Side-chain substitutions in a minibinder against a Halobacteriales OB-fold protein

The target was a Zn-ribbon domain-containing OB-fold protein from Halobacteriales: MNDGHDEFLDALESGDGYYLECTDGHGSLPPRVVCPHCGDRDLTETALPDTGSIDSYTVVHVPTPAFADEAPYVTAVADFGPVRLTGRVLADEESVEIGDEVSASVGGADESRSVVFEPR

The starting binder was a 67-residue miniprotein: SNYIEMLVRELAKDLLRNGALIVDYREKYGKSLFVTFKREDYDPNLTEEELFQEMMKKFMEELDKQN

The site centred on a target strand running from Asp55 to His61. The binder laid its first strand alongside it, with backbone hydrogen bonds joining binder Ile22, Asp24, Arg26 and the adjoining loop residue Lys28 to target His61, Val59, Tyr57 and Asp55, respectively. The binder's first helix covered the neighbouring surface, including target Tyr73, Val77 and Arg84.

All structures and binding effects described here were predicted by computation, and none was measured at the bench. Each candidate was built from and compared with the current lead, initially the starting binder.

The first candidate combined valine in place of Met6, isoleucine in place of Leu7 and methionine in place of Arg26. The predicted effect was neutral. In the helix, Val6 touched target Thr86 instead of Arg84 and Leu85, and Ile7 only grazed the target. In the strand, Met26 kept its hold on target Tyr57 and reached Ile98. Gains and losses may have cancelled.

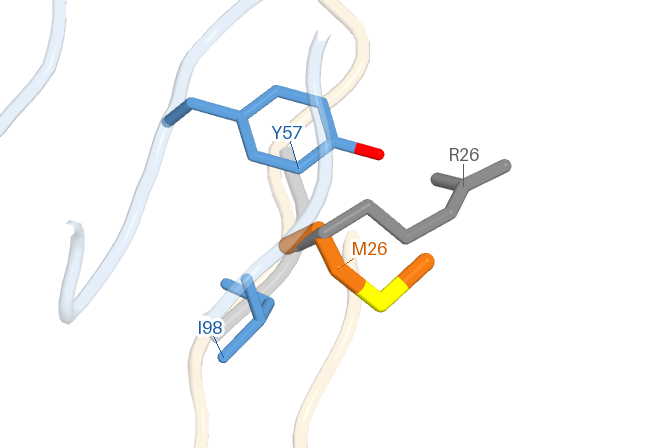
Methionine in place of binder Arg26 near target Tyr57 and Ile98, with the old side chain gray, the new one orange and target residues blue. Each close-up shows one of several predicted models, with close polar atoms joined by dashes; the text counts only contacts that most of the models share.

With arginine in place of Tyr25, in the binder's strand, the modelled interface deteriorated. Tyrosine had rested against target Ser56, whereas arginine lay against Thr58, and several helix contacts shifted. A flexible, charged chain was probably a poor replacement for a broad ring here.

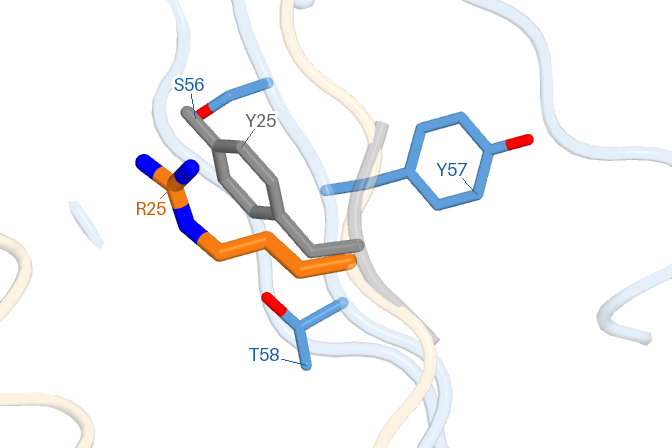
Arginine in place of binder Tyr25, with target Ser56, Tyr57 and Thr58.

Tryptophan in place of Glu10, in the helix, left the modelled interaction about as strong as before. Glutamate had touched target Thr86, and the large ring also covered Thr75, Gly87 and Arg88. Binder Leu7 lost its own contact with Thr75, however, so the extra bulk may partly have displaced existing packing.

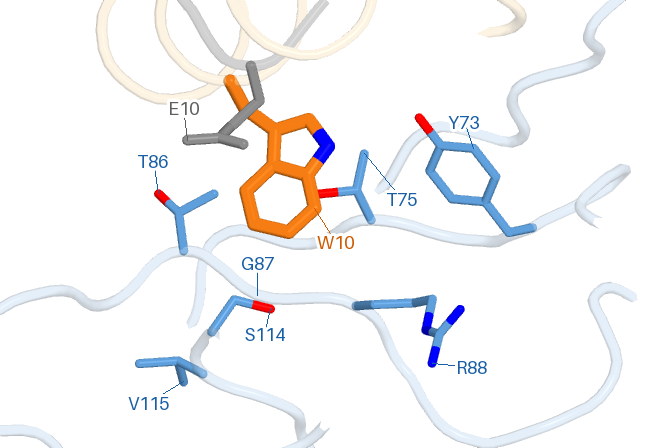
Tryptophan in place of binder Glu10, with target residues including Thr75, Thr86, Gly87 and Arg88.

Alanine in place of Glu27, at the end of the strand, had no appreciable predicted effect. Both residues touched target Ser56, suggesting that the acidic group contributed little.

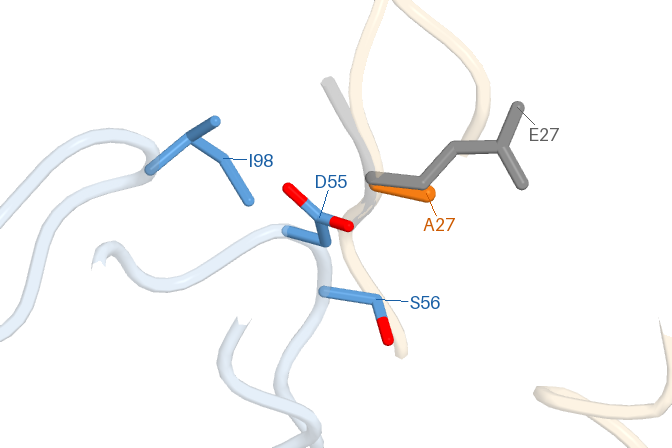
Alanine in place of binder Glu27, with target Asp55, Ser56 and Ile98.

The next candidate carried asparagine in place of Tyr25, and the modelled interaction got weaker. Asparagine formed a hydrogen bond to target Thr58 but, like arginine, gave up Ser56. Both results suggested that the ring's packing was worth more than what a polar replacement offered, since polar groups must shed bound water to enter an interface.

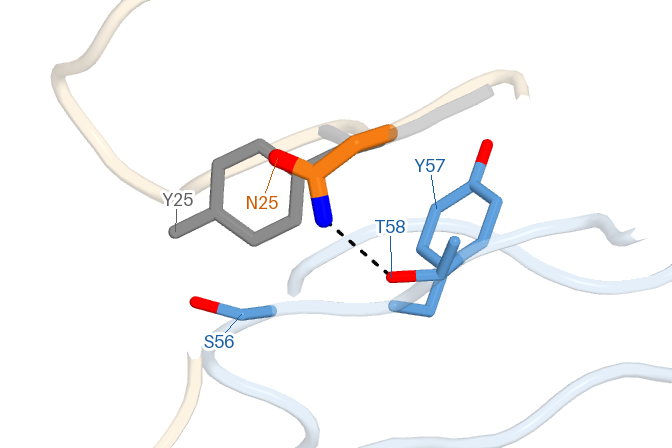
Asparagine in place of binder Tyr25, with target Ser56, Tyr57 and Thr58.

With serine in place of Asn18, at the end of the helix, the modelled interface improved. Serine kept the backbone hydrogen bond to target Thr64 and sat against Phe67 instead of Val62. Next door, binder Arg17 lost its proximity to the positive target Arg88, met Phe67 and formed a salt bridge with Glu70. That bridge had appeared in earlier candidates without a net benefit, so a closer fit of the smaller residue against the target loop seemed the likelier explanation. This candidate became the current lead.

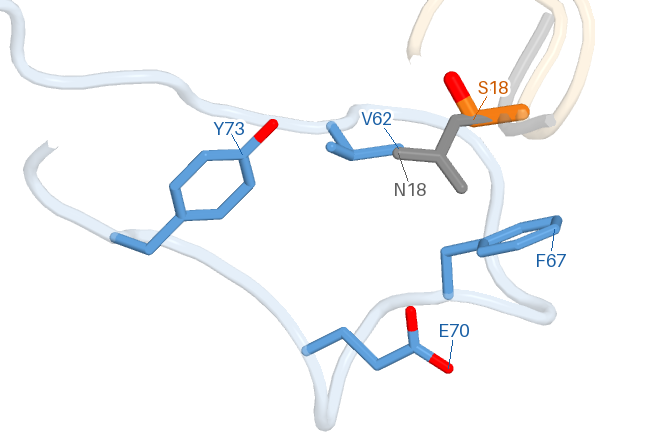
Serine in place of binder Asn18, with target Val62, Phe67, Glu70 and Tyr73.

On that Ser18 background, phenylalanine in place of Ala20 made little difference to the modelled interface. At the start of the binder's strand, alanine already touched target Pro63, and the ring found no additional partner.

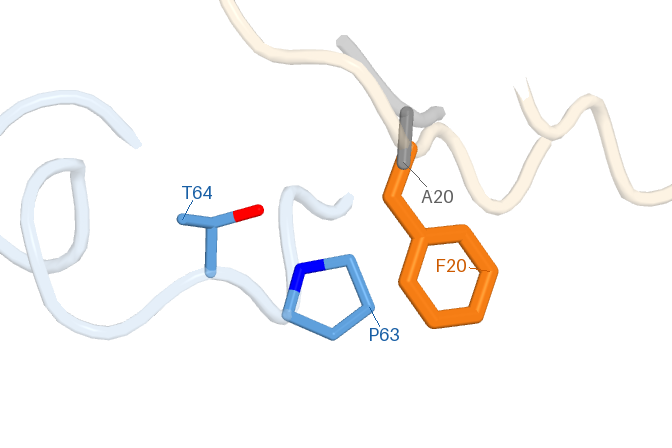
Phenylalanine in place of binder Ala20, with target Pro63 and Thr64.

For lysine in place of Arg17, in the helix, the predicted effect was again neutral. Lysine lost the salt bridge to target Glu70 and only brushed Phe67, further evidence that the bridge mattered little. Charge pairs often gain little where water competes for them.

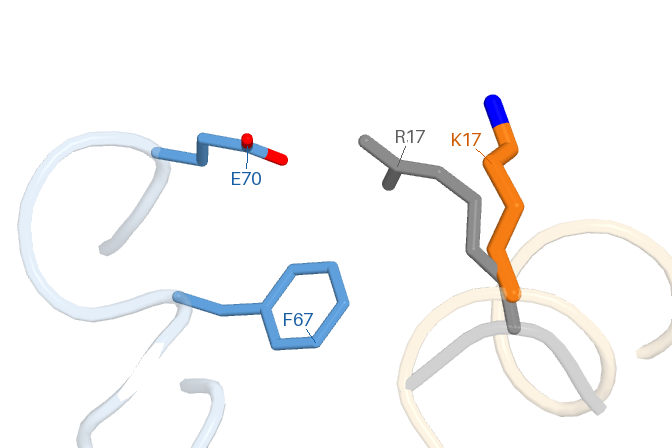
Lysine in place of binder Arg17, with target Phe67 and Glu70.

Leucine in place of Met6 left the strength of the modelled interaction essentially unchanged. Methionine had leaned on target Leu85, while leucine made only glancing contact with Thr86. This helix position apparently bore little of the load.

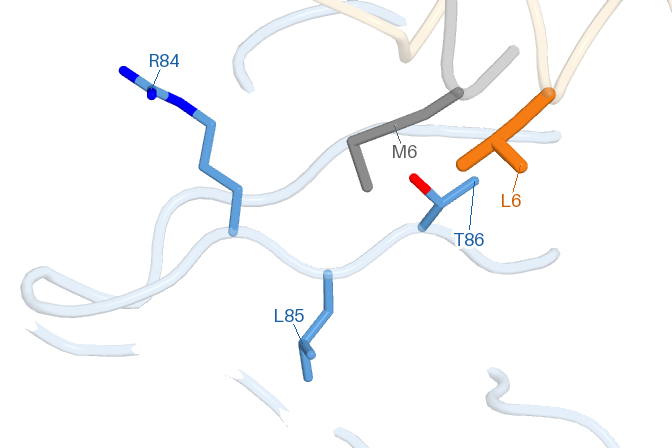
Leucine in place of binder Met6, with target Arg84, Leu85 and Thr86.

Tyrosine in place of Leu21, in the strand, had a negative predicted effect. The ring retained contact with target Val60 and added Val62, but binder Ser18 lost its hydrogen bond to target Thr64, and binder Ile22 no longer packed against target His61. The larger side chain seemed to gain its contact by unseating its neighbours.

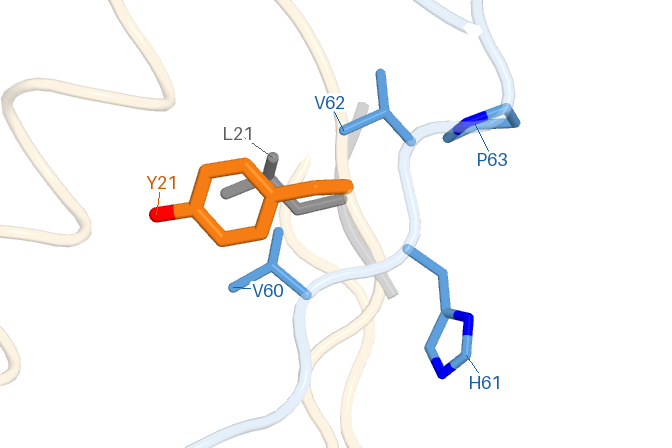
Tyrosine in place of binder Leu21, with target Val60 through Pro63.

With glutamate in place of Lys28, in the loop after the strand, the modelled interaction weakened. The backbone hydrogen bond to target Asp55 survived, but the salt bridge with that residue gave way to two neighbouring negative charges. This reversal probably outweighed a new contact with target Ile98.

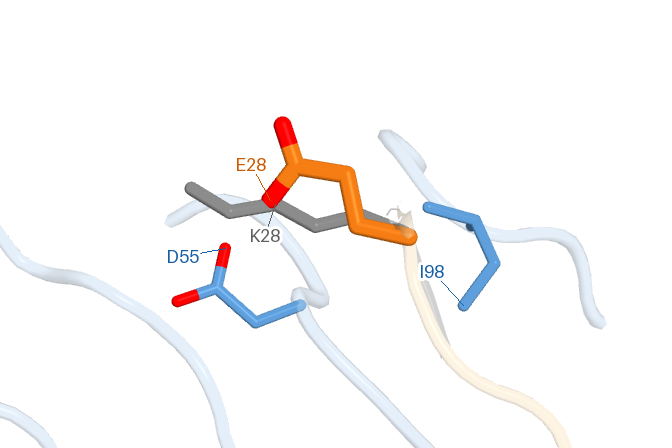
Glutamate in place of binder Lys28, with target Asp55 and Ile98.

Valine in place of Ile22 left the modelled interface about level with the current lead. The shorter side chain stopped packing against target His61 but kept the backbone bond to it and the contact with Pro63. Both amino acids are beta-branched and suit a strand, which may have been enough.

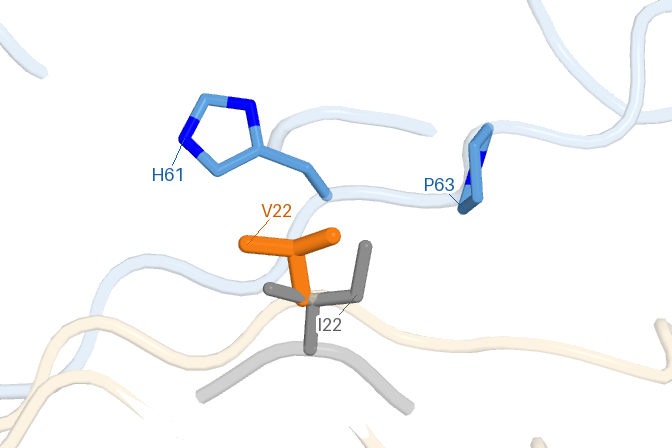
Valine in place of binder Ile22, with target His61 and Pro63.

Isoleucine in place of Asp14, in the helix, made the modelled interaction stronger. A hydrogen bond to target Tyr73 was exchanged for nonpolar packing against the same residue. Farther away, binder Tyr3 left target Arg84 and formed hydrogen bonds to Thr58 and the backbone of Thr75, so the gain could have come from local packing or from a resettled helix. The current lead now carried Ile14 and Ser18.

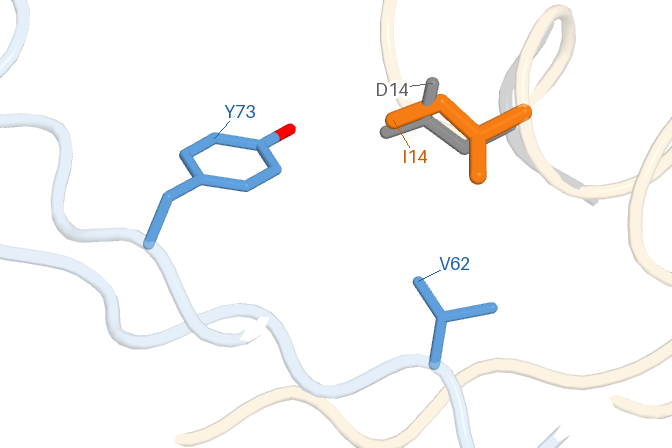
Isoleucine in place of binder Asp14, with target Val62 and Tyr73 and the old binder overlaid on the new pose.

Another candidate combined glutamate in place of Tyr3, aspartate in place of Ile14 and tyrosine in place of Asp24. The predicted effect was positive. Early in the helix, Glu3 gave up tyrosine's hydrogen bonds but formed a salt bridge with target Arg84 and still touched Val77, although it lay near the negative Asp55. Binder Asp14 regained its hydrogen bond to target Tyr73. In the strand, Tyr24 preserved the backbone pairing with target Val59 and added packing against His61. The charge pair and the ring contact were both plausible contributors, but neither was tested alone. This became the current lead, with Ser18 retained and position 14 back to its starting residue.

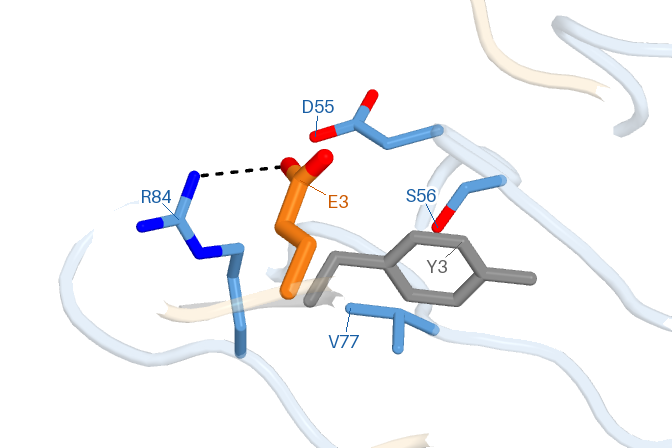
Glutamate in place of binder Tyr3, with target Asp55, Ser56, Val77 and Arg84 and the old binder overlaid on the new pose.

Histidine in place of Arg17, alanine in place of Ser18 and lysine in place of Arg26 together had a neutral predicted effect. His17 stayed against target Phe67 and replaced the salt bridge to Glu70 with a hydrogen bond. Ala18 kept the backbone bond to target Thr64 and touched Val62 and Phe67, suggesting that small size mattered more than serine's hydroxyl. Lys26 maintained the pairing with target Tyr57 and reached Ile98.

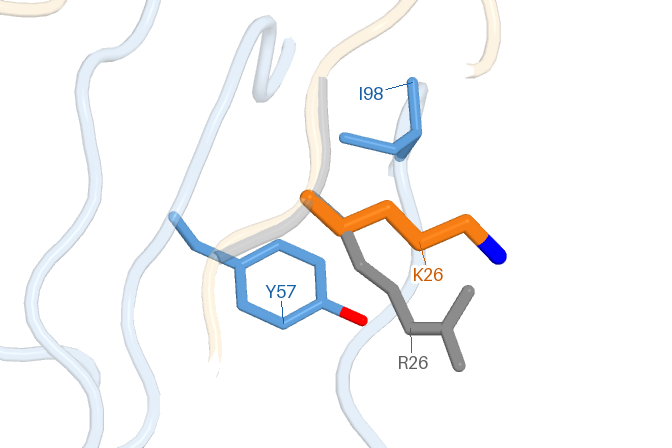
Lysine in place of binder Arg26, with target Tyr57 and Ile98.

With phenylalanine in place of Leu21, the modelled interface deteriorated. Like tyrosine, it touched target Val60 and Val62 while binder Ser18 lost its bond to target Thr64 and binder Ile22 its packing against target His61. Binder Ala20 also parted from target Pro63. Since both rings behaved alike, bulk was a likelier cause than tyrosine's hydroxyl.

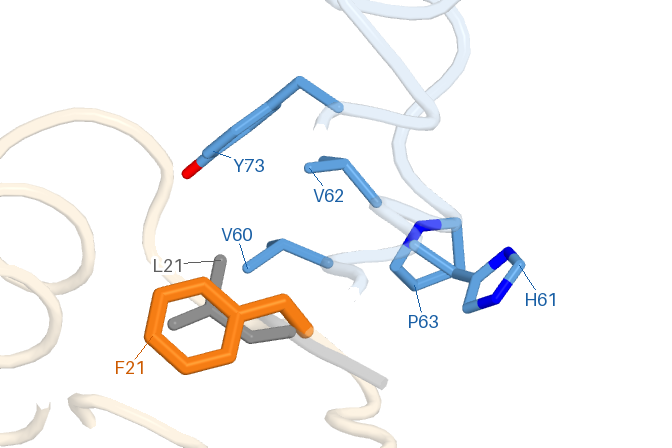
Phenylalanine in place of binder Leu21, with target Val60 through Pro63 and Tyr73.

The best design overall carried glutamate in place of Tyr3, serine in place of Asn18 and tyrosine in place of Asp24. Its modelled interface was far better than the starting one and was predicted with confidence. Its sequence was: SNEIEMLVRELAKDLLRSGALIVYYREKYGKSLFVTFKREDYDPNLTEEELFQEMMKKFMEELDKQN

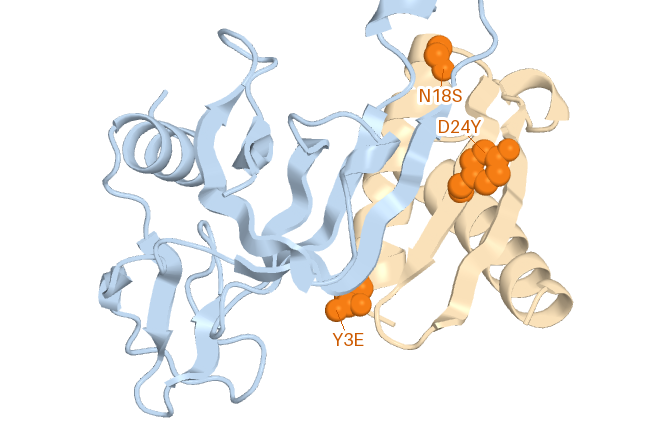
The whole final complex, with the target pale blue, the binder pale orange and side chains that differ from the start shown as orange spheres.

Taken together, the predictions favored a binder strand paired through its backbone with target Asp55 to His61, beside a helix that seated Leu7 among target Thr58, Thr75 and Val77. The clearest preferences on the binder were a small residue at 18 against the target loop, leucine at 21 against target Val60, tyrosine at 25 over target Ser56, and a positive residue at 28 facing target Asp55. Isoleucine at 14 was favored alongside Tyr3, but the top design had Glu3, Asp14 and Tyr24, a combination supported only as a set. Binder positions 6, 10, 17, 20, 22, 26 and 27 tolerated the replacements tried without a net gain. The predictions argued against aromatic bulk at 21, arginine or asparagine in place of the ring at 25, and a negative charge at 28.